One leucine on a target helix stood out at this site: side chains from both CDR1 and CDR3 of the starting nanobody converged on it. The target was a bacterial nucleotidyltransferase family protein, possibly a single domain of it. Structures and outcomes alike came from computational prediction, with nothing measured at the bench.

Target sequence: MLAQGSTLQSVVRHAEELRAAIGPLGGHNLAVFGSVARGEDRADSDVDLLIDLDEGTGLFALLRMQRLAEDILQRTVDLVPRSGLKPDVAARAFSEAVPLCDHRDRGFDSAVPDNRHR

Starting nanobody: QVQLVESGGGLVQAGGTLKLSCAASGSIIFIVRMAWYRQAPGKQRELVASINFDDRTNYADSVKGRFTISKDNAENTLYLRMNSLKPEDTAVYYCKALVYEGGIYSLYWGQGTQVTVSS

Predicted starting complex, target first:
């Protein structure tokens, strides 16, 4: 599979649009995890997104966020609140996660992404 | 809390059919999305098929036209009907679910069921 998936770069390119769509509904701190984050995705893979939810965010808001993300990315999206991950799954997901809002502040490798593994 | 239990795996000859089930039990208010993943020895776990709460589905290209995902909302059970099985479909099949439990959203994985397709 591609070392630097075009899917990851596409998702990163849409980060501002995603934040603008989900923020008013109570979602923030988007990150990509799973196969797309690892550069192991295929064109038919789901896009796995981590999210934090504001207190009081209801079921319908989450469902709406998922649909908006799918519309923006033109891909099936698995939108997963960080609070909903079991510890062992969470450790793996967080270790591989690519934040959608942090690329501008890296300070290293900022010019060119490395291969999927460092 | 929620448990996912897969069943229906086994040994089948190429060209055969199997139906997998994943029963979800526990404190379930609403299931947002369910999916089947699979992992062959030495390979990465990969999506096979997913079904959203509104019945929208997605399939891996390698299984389109052969596999059908479905669910029974009354029984909180996910199914995967696998037709025209190939040796390449040999893997452990895992169920995944994002579940709303009343103010909390939790992601669950099952322990998997083995599918072996002999040539």
């Amino acid at each position: 599979m591609l070392a630097q998936g075009s899917t990851l770069q596409s998702v990163v390119r849409h980060a501002e649009e995603l934040r603008a769509a989900i923020g008013p509904l109570g979602g923030h701190n988007l990150a990509v995890f799973g196969s797309v984050a690892r550069g192991e995705d295929r064109a038919d893979s789901d896009v796995d997104l981590l999210i934090d939810l504001d207190e009081g965010t209801g079921l319908f808001a989450l469902l709406r966020m998922q649909r908006l993300a799918e519309d923006i990315l033109q891909r099936t999206v698995d939108l997963v609140p960080r609070s909903g991950l079991k510890p062992d799954v969470a450790a793996r997901a967080f270790s591989e996660a690519v934040p959608l809002c942090d690329h501008r502040d890296r300070g290293f490798d900022s010019a060119v992404p490395d291969n999927r593994h460092r | 809390q929620v448990q996912l239990v897969e069943s229906g795996g086994g040994l089948v000859q190429a060209g055969g059919t199997l139906k997998l089930s994943c029963a979800a039990s526990g404190s379930i208010i609403f299931i947002v999305r369910m999916a089947w993943y699979r992992q062959a020895p030495g390979k990465q776990r990969e999506l096979v098929a997913s079904i959203n709460f509104d019945d929208r589905t997605n399939y891996a290209d390698s299984v389109k036209g052969r596999f059908t995902i479905s669910k029974d909302n009354a029984e909180n059970t996910l199914y995967l009907r696998m037709n025209s099985l190939k040796p390449e479909d040999t893997a452990v099949y895992y169920c995944k679910a994002l579940v709303y439990e009343g103010g909390i959203y939790s992601l669950y994985w099952g322990q998997g069921t083995q599918v072996t397709v002999s040539s």

That leucine, L59, formed a nonpolar patch with target L53, L62, L63 and P81. The site also included the target's acidic D44, D46, D48, E70 and D78. Numbering runs sequentially along each chain, without an antibody scheme. Each trial was built on and compared with the template, the best design up to that point.

## Trial 1: E101Q

E101Q neutralized a CDR3 glutamate that had no steady contact with the target. Computed binding went down sharply, and the variant could not be placed reliably. The contacts did not explain this, although an indirect effect on the loop or its charge was possible.

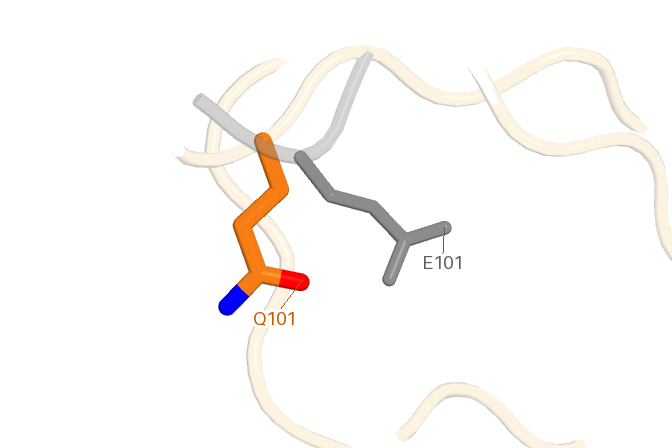
E101Q is shown with the old side chain in gray and the new one in orange; target residues, blue in these close-ups, are too distant to appear here. In every panel, a dashed line is a polar contact in that particular model; only those that persist from model to model count as bonds in the text.

## Trial 2: N58R/E101Q/I104L

In CDR2, N58 had hydrogen-bonded to target D46 and the D44 backbone while resting against T76. In CDR3, neither E101 nor I104 had a lasting contact. N58R/E101Q/I104L scored far below the template and gave no dependable binding mode. E101Q had done as much alone, so little could be learned about the other substitutions.

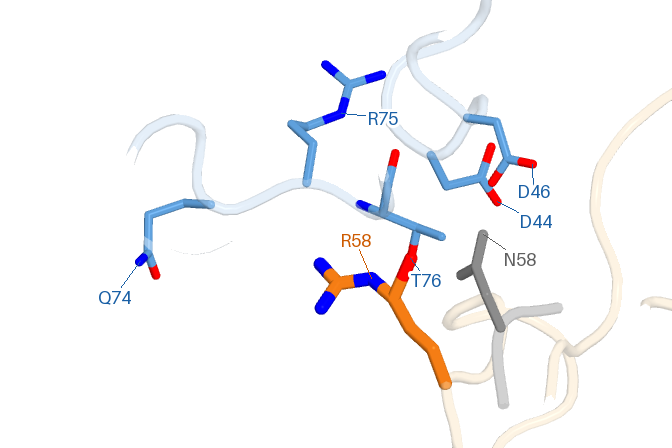
N58R is shown with target D44, D46 and T76.

## Trial 3: F53Y/I104L/Y105F

This trial changed F53 in CDR2, which lay against target L63, along with I104 and Y105 in CDR3. Y105 had packed against target L53, L59, L62 and P81 and hydrogen-bonded to the backbone of G58 and L59. The combination was predicted to boost binding and became the template.

The binder's Y53 still met target L63, and L104 grazed target S83. F105 gave up the hydroxyl's hydrogen bonds but kept the packing and a backbone-to-backbone bond with target G84. The hydroxyl therefore seemed dispensable in this nonpolar pocket, though no single substitution could be credited.

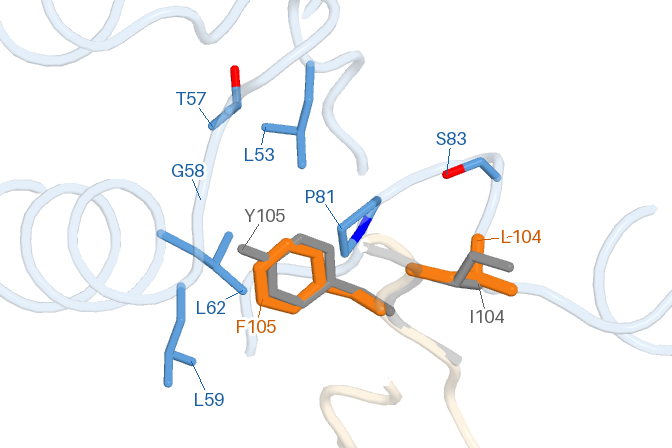
Y105F and I104L are shown with target L53, L59, L62, P81 and S83.

## Trial 4: S50D

S50D put a carboxylate in place of a CDR2 serine that only brushed target T76. Computed binding went down. D50 sat near target D46, and repulsion between the two acids was the likely cause.

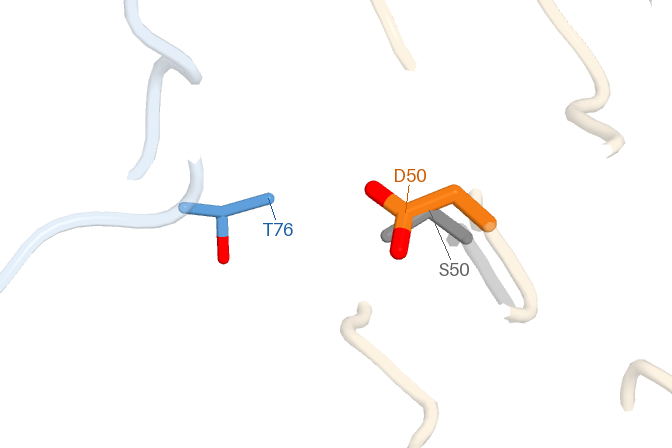
S50D is shown beside target T76.

## Trial 5: D55G

D55G removed a CDR2 side chain that had no regular partner on the target. The variant scored level with the template and was not kept. G55 made no steady contact either, and the binder's R56 no longer lay close to target R67. Position 55 appeared to contribute little.

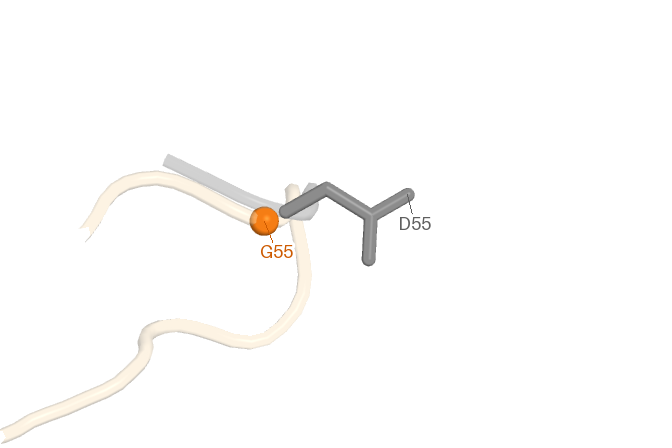
D55G is shown with no target residue near enough to draw.

## Trial 6: N52L/R56Y/L107Y

In CDR2, N52 had lightly touched target Q66 and E70, while R56 formed a salt bridge with E70 near the like-charged R67. In CDR3, L107 had packed against target L85 and bonded to G84 through its backbone. N52L/R56Y/L107Y was predicted to diminish binding.

L52 and Y56 made only glancing contacts. Y107 lost the leucine's contacts, instead hydrogen-bonding to target D48 and D78 and packing against D78 and V89. The binder's K96 lost its salt bridge to target D48, and F30 left target L59, although D54 gained a bridge to target R67. The tyrosine may have competed with K96 for the acids, but its effect was not isolated.

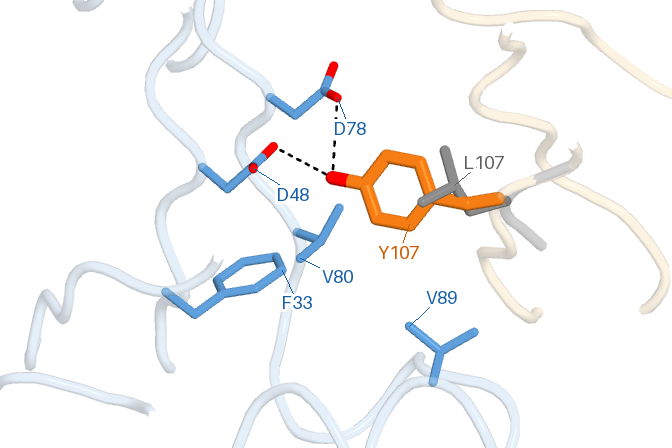
L107Y is shown with target D48, D78, V80 and V89, with the old binder laid onto the new pose.

## Trial 7: F105Q

F105Q replaced the CDR3 ring nestled among target L53, L59, L62 and P81. Computed binding went down steeply, and no credible pose emerged. A flexible, polar amide was probably a poor replacement for a broad hydrophobic face among these side chains.

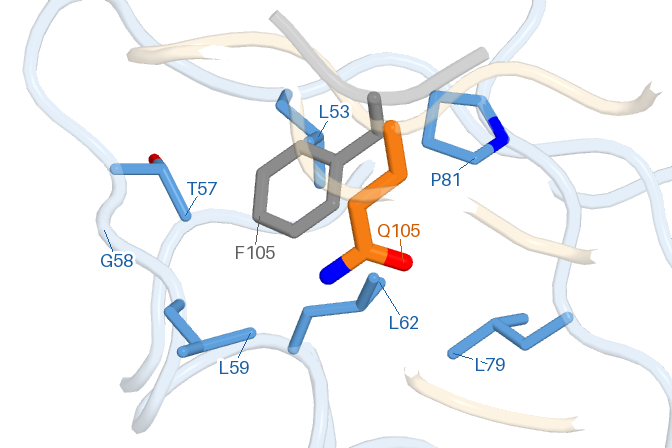
F105Q is laid onto the earlier design's pose, with target L53, L59, L62 and P81.

## Trial 8: R33N/R56N/F105I

R33N/R56N/F105I touched all three CDRs. In the template, R33 formed a salt bridge with target D46, R56 formed one with target E70, and F105 occupied the nonpolar pocket. The variant scored far below the template, with no trustworthy placement. Lost charge pairing, the swap of a flat ring for a smaller branched side chain, or both could have been responsible.

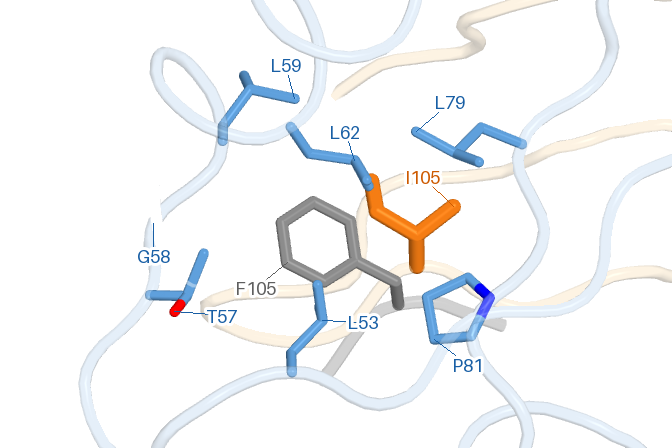
F105I is shown with target L53, L59, L62 and P81.

## Trial 9: Y53F/K96E/F105I

Y53F/K96E/F105I altered the CDR2 contact with target L63, the CDR3 lysine that bridged target D48 and D78, and the pocket ring. It was predicted to diminish binding greatly, and its pose was unresolved. A glutamate facing two aspartates would be expected to repel them, but F105I was again present, so the cause remained uncertain.

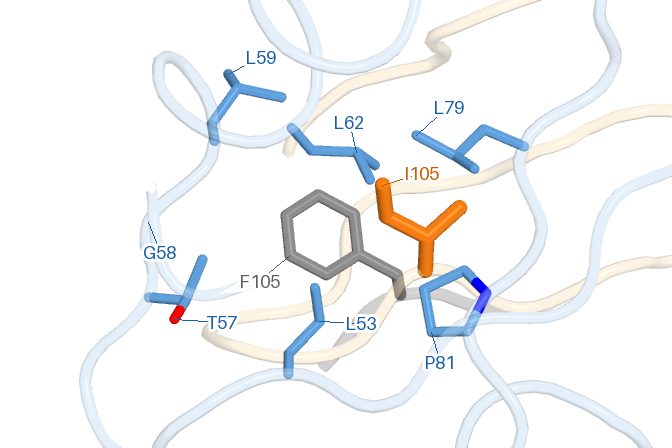
F105I is overlaid on the earlier design's pose, with target L53, L59, L62 and P81.

## Trial 10: Y59P/K96G/Y100R

The binder's Y59, in CDR2, had just grazed target D44. In CDR3, K96 had paired with target D48 and D78, and Y100 had leaned on target L59. With Y59P/K96G/Y100R, computed binding went far down and no reliable complex was modelled. Proline could have distorted the backbone, glycine removed the salt bridges, and arginine brought charge to a nonpolar surface. These possible costs could not be separated.

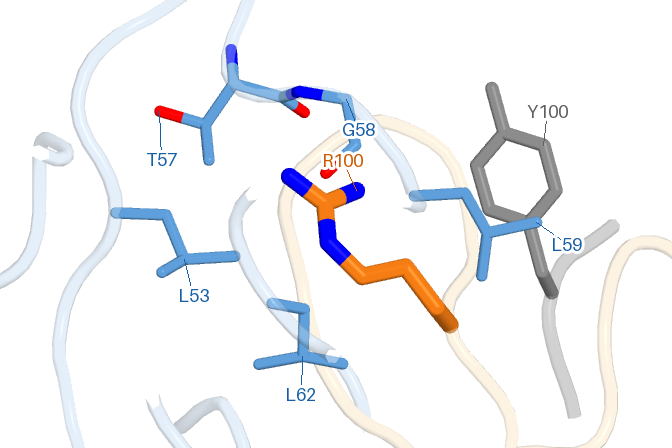
Y100R is laid onto the earlier design's pose, with target L53, L59 and L62.

## Trial 11: R56D

R56D reversed the charge of the CDR2 residue that paired with target E70 and lay near R67. Computed binding was essentially unchanged, and the template stayed.

D56 had no steady contact. Elsewhere, the binder's K96 and E101 gained salt bridges to target D46 and K86, respectively, while F105 lost its packing against target L59 and P81. These shifts may have balanced out, or the arginine's attraction to E70 may have been offset all along by repulsion from R67.

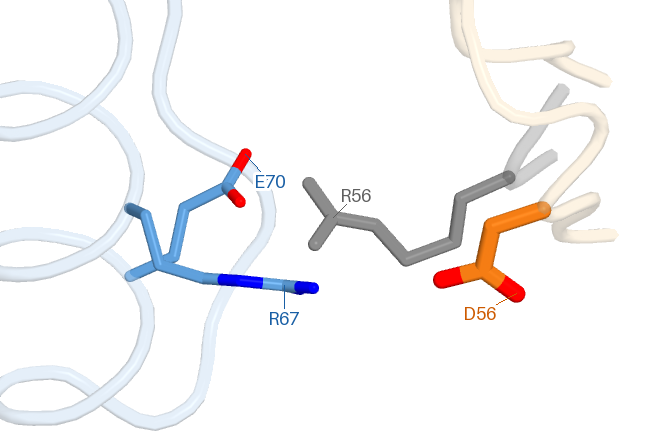
R56D is shown with target R67 and E70.

## Trial 12: Y100P

Y100P replaced the CDR3 tyrosine that rested on target L59. The variant scored well below the template and lacked a convincing pose. Proline both removed the aromatic ring and restricted the backbone, so the large drop could have reflected lost packing or a reshaped loop.

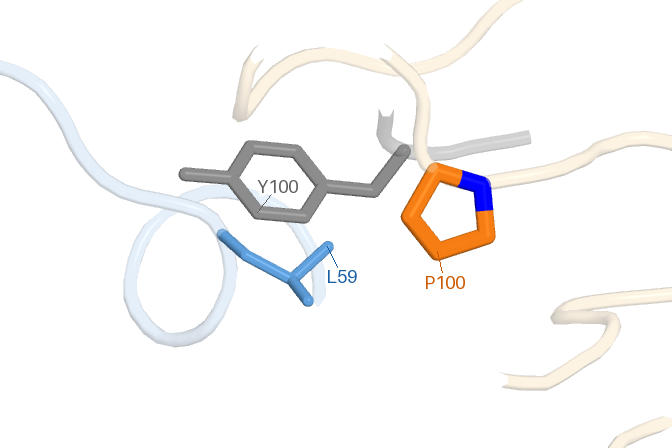
Y100P is shown beside target L59.

## Trial 13: S106G

S106G trimmed a CDR3 serine that made only slight contact with target G84. The substitution was predicted to boost binding and entered the template. G106 touched G84 just as lightly, so no new contact of its own explained the gain. Glycine's backbone freedom may have helped the flanking F105 and L107 settle against the target.

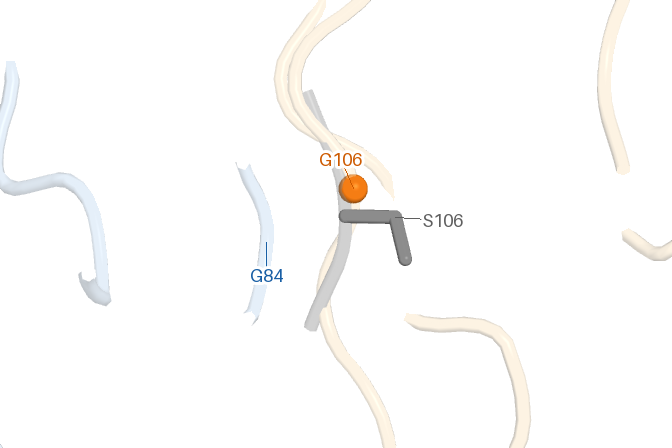
S106G is shown beside target G84.

## Trial 14: R56H

In this template, R56 in CDR2 packed against target R67 and still formed its salt bridge with E70. R56H sent computed binding sharply down.

H56 kept only the packing, and the binder's N52 lost a hydrogen bond to target Q66. The missing salt bridge was an incomplete explanation, because R56D had shed it without penalty in the previous template. The histidine ring may have disturbed the neighboring part of CDR2.

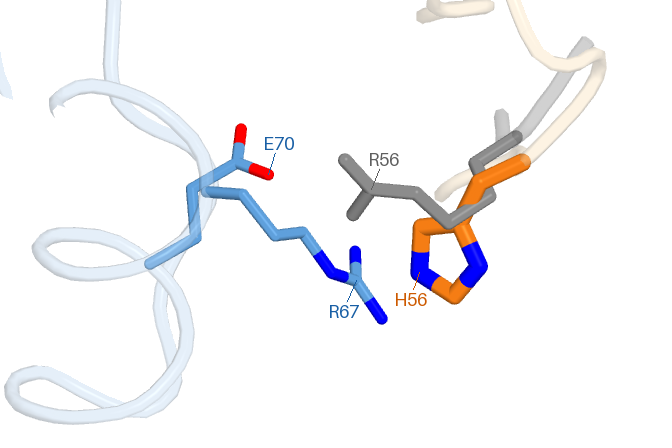
R56H is shown with target R67 and E70.

## Trial 15: N58R

N58R was now made alone, replacing a CDR2 asparagine that hydrogen-bonded to target T76 and the D44 backbone. It scored far below the template.

R58 kept the contacts with T76 but lost the bond to D44. The binder's N52 also let go of target Q66, and F105 of target L53. Although a positive charge might seem suited to this acidic loop, the long side chain probably fitted poorly and shifted the binder.

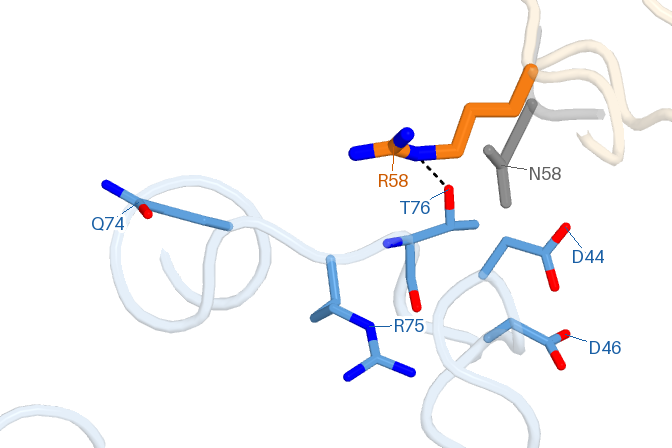
N58R is shown with target D44, D46 and T76.

## Trial 16: F105H

F105H put a smaller, more polar ring where the CDR3 phenylalanine met target L53, L59, L62 and P81. The predicted effect was to diminish binding severely.

H105 kept its packing only against P81 and made backbone bonds with target G84 and K86. Farther away, the binder's R33 lost a salt bridge to target E70, and N52 switched from target Q66 to E70. Together with F105Q, this suggested that the pocket needed a large hydrophobic surface, and that aromaticity alone was insufficient.

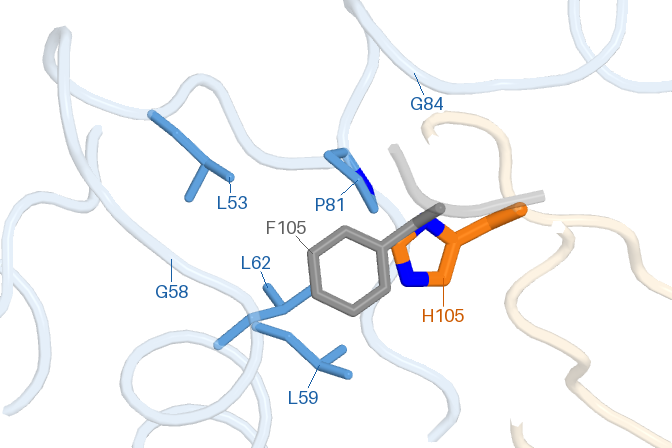
F105H is shown with target L53, L59, L62, P81 and G84.

## Trial 17: V32I

V32I added one carbon to a CDR1 side chain that rested on target L63. Computed binding went up, and the substitution was kept. I32 retained L63 and also reached target L59, probably filling out the nonpolar patch while preserving valine's branched shape.

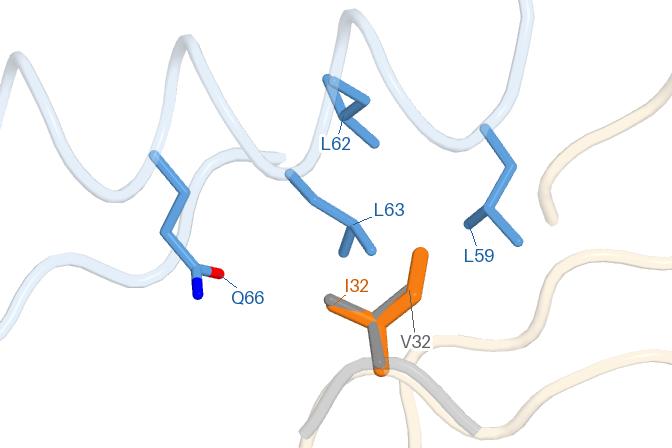
V32I is shown with target L59, L62, L63 and Q66.

## What the predictions favored

The best design overall carried V32I/F53Y/I104L/Y105F/S106G. It scored far above the starting nanobody and had a confidently predicted interface.

Final nanobody: QVQLVESGGGLVQAGGTLKLSCAASGSIIFIIRMAWYRQAPGKQRELVASINYDDRTNYADSVKGRFTISKDNAENTLYLRMNSLKPEDTAVYYCKALVYEGGLFGLYWGQGTQVTVSS

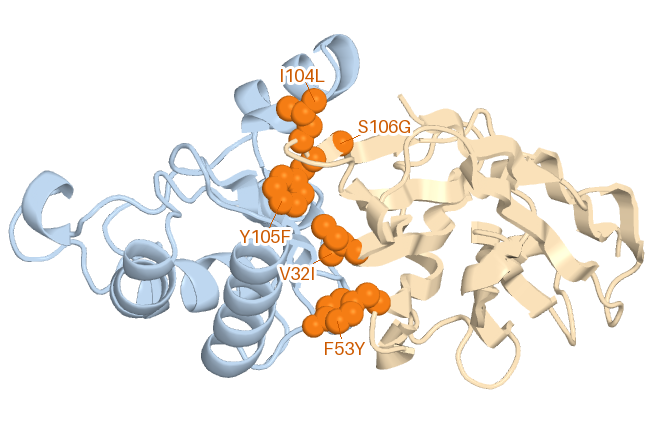
The final complex is shown with the target in pale blue, the binder in pale orange and the side chains that differ from the start as orange spheres.

The predictions favored hydrophobic cover for the target's leucine patch. That meant a large ring at binder position 105, preferably phenylalanine in the designs seen, with F30, I32 and Y100 on target L59 and Y53 on target L63. Glycine suited position 106, beside the L107 that packed against target V80 and L85 and bonded to the G84 backbone.

The acidic side was met by the binder's K96, bridging target D48 and D78, and R33, bridging target E70, though neither was tested alone. Compact hydrogen-bonding residues, S50 and N58, suited the region around target D44, D46 and T76.

The models argued against glutamine or histidine at binder position 105, proline at 100, aspartate at 50, arginine at 58 and histidine at 56. They also favored keeping the binder's E101, for reasons its contacts never revealed.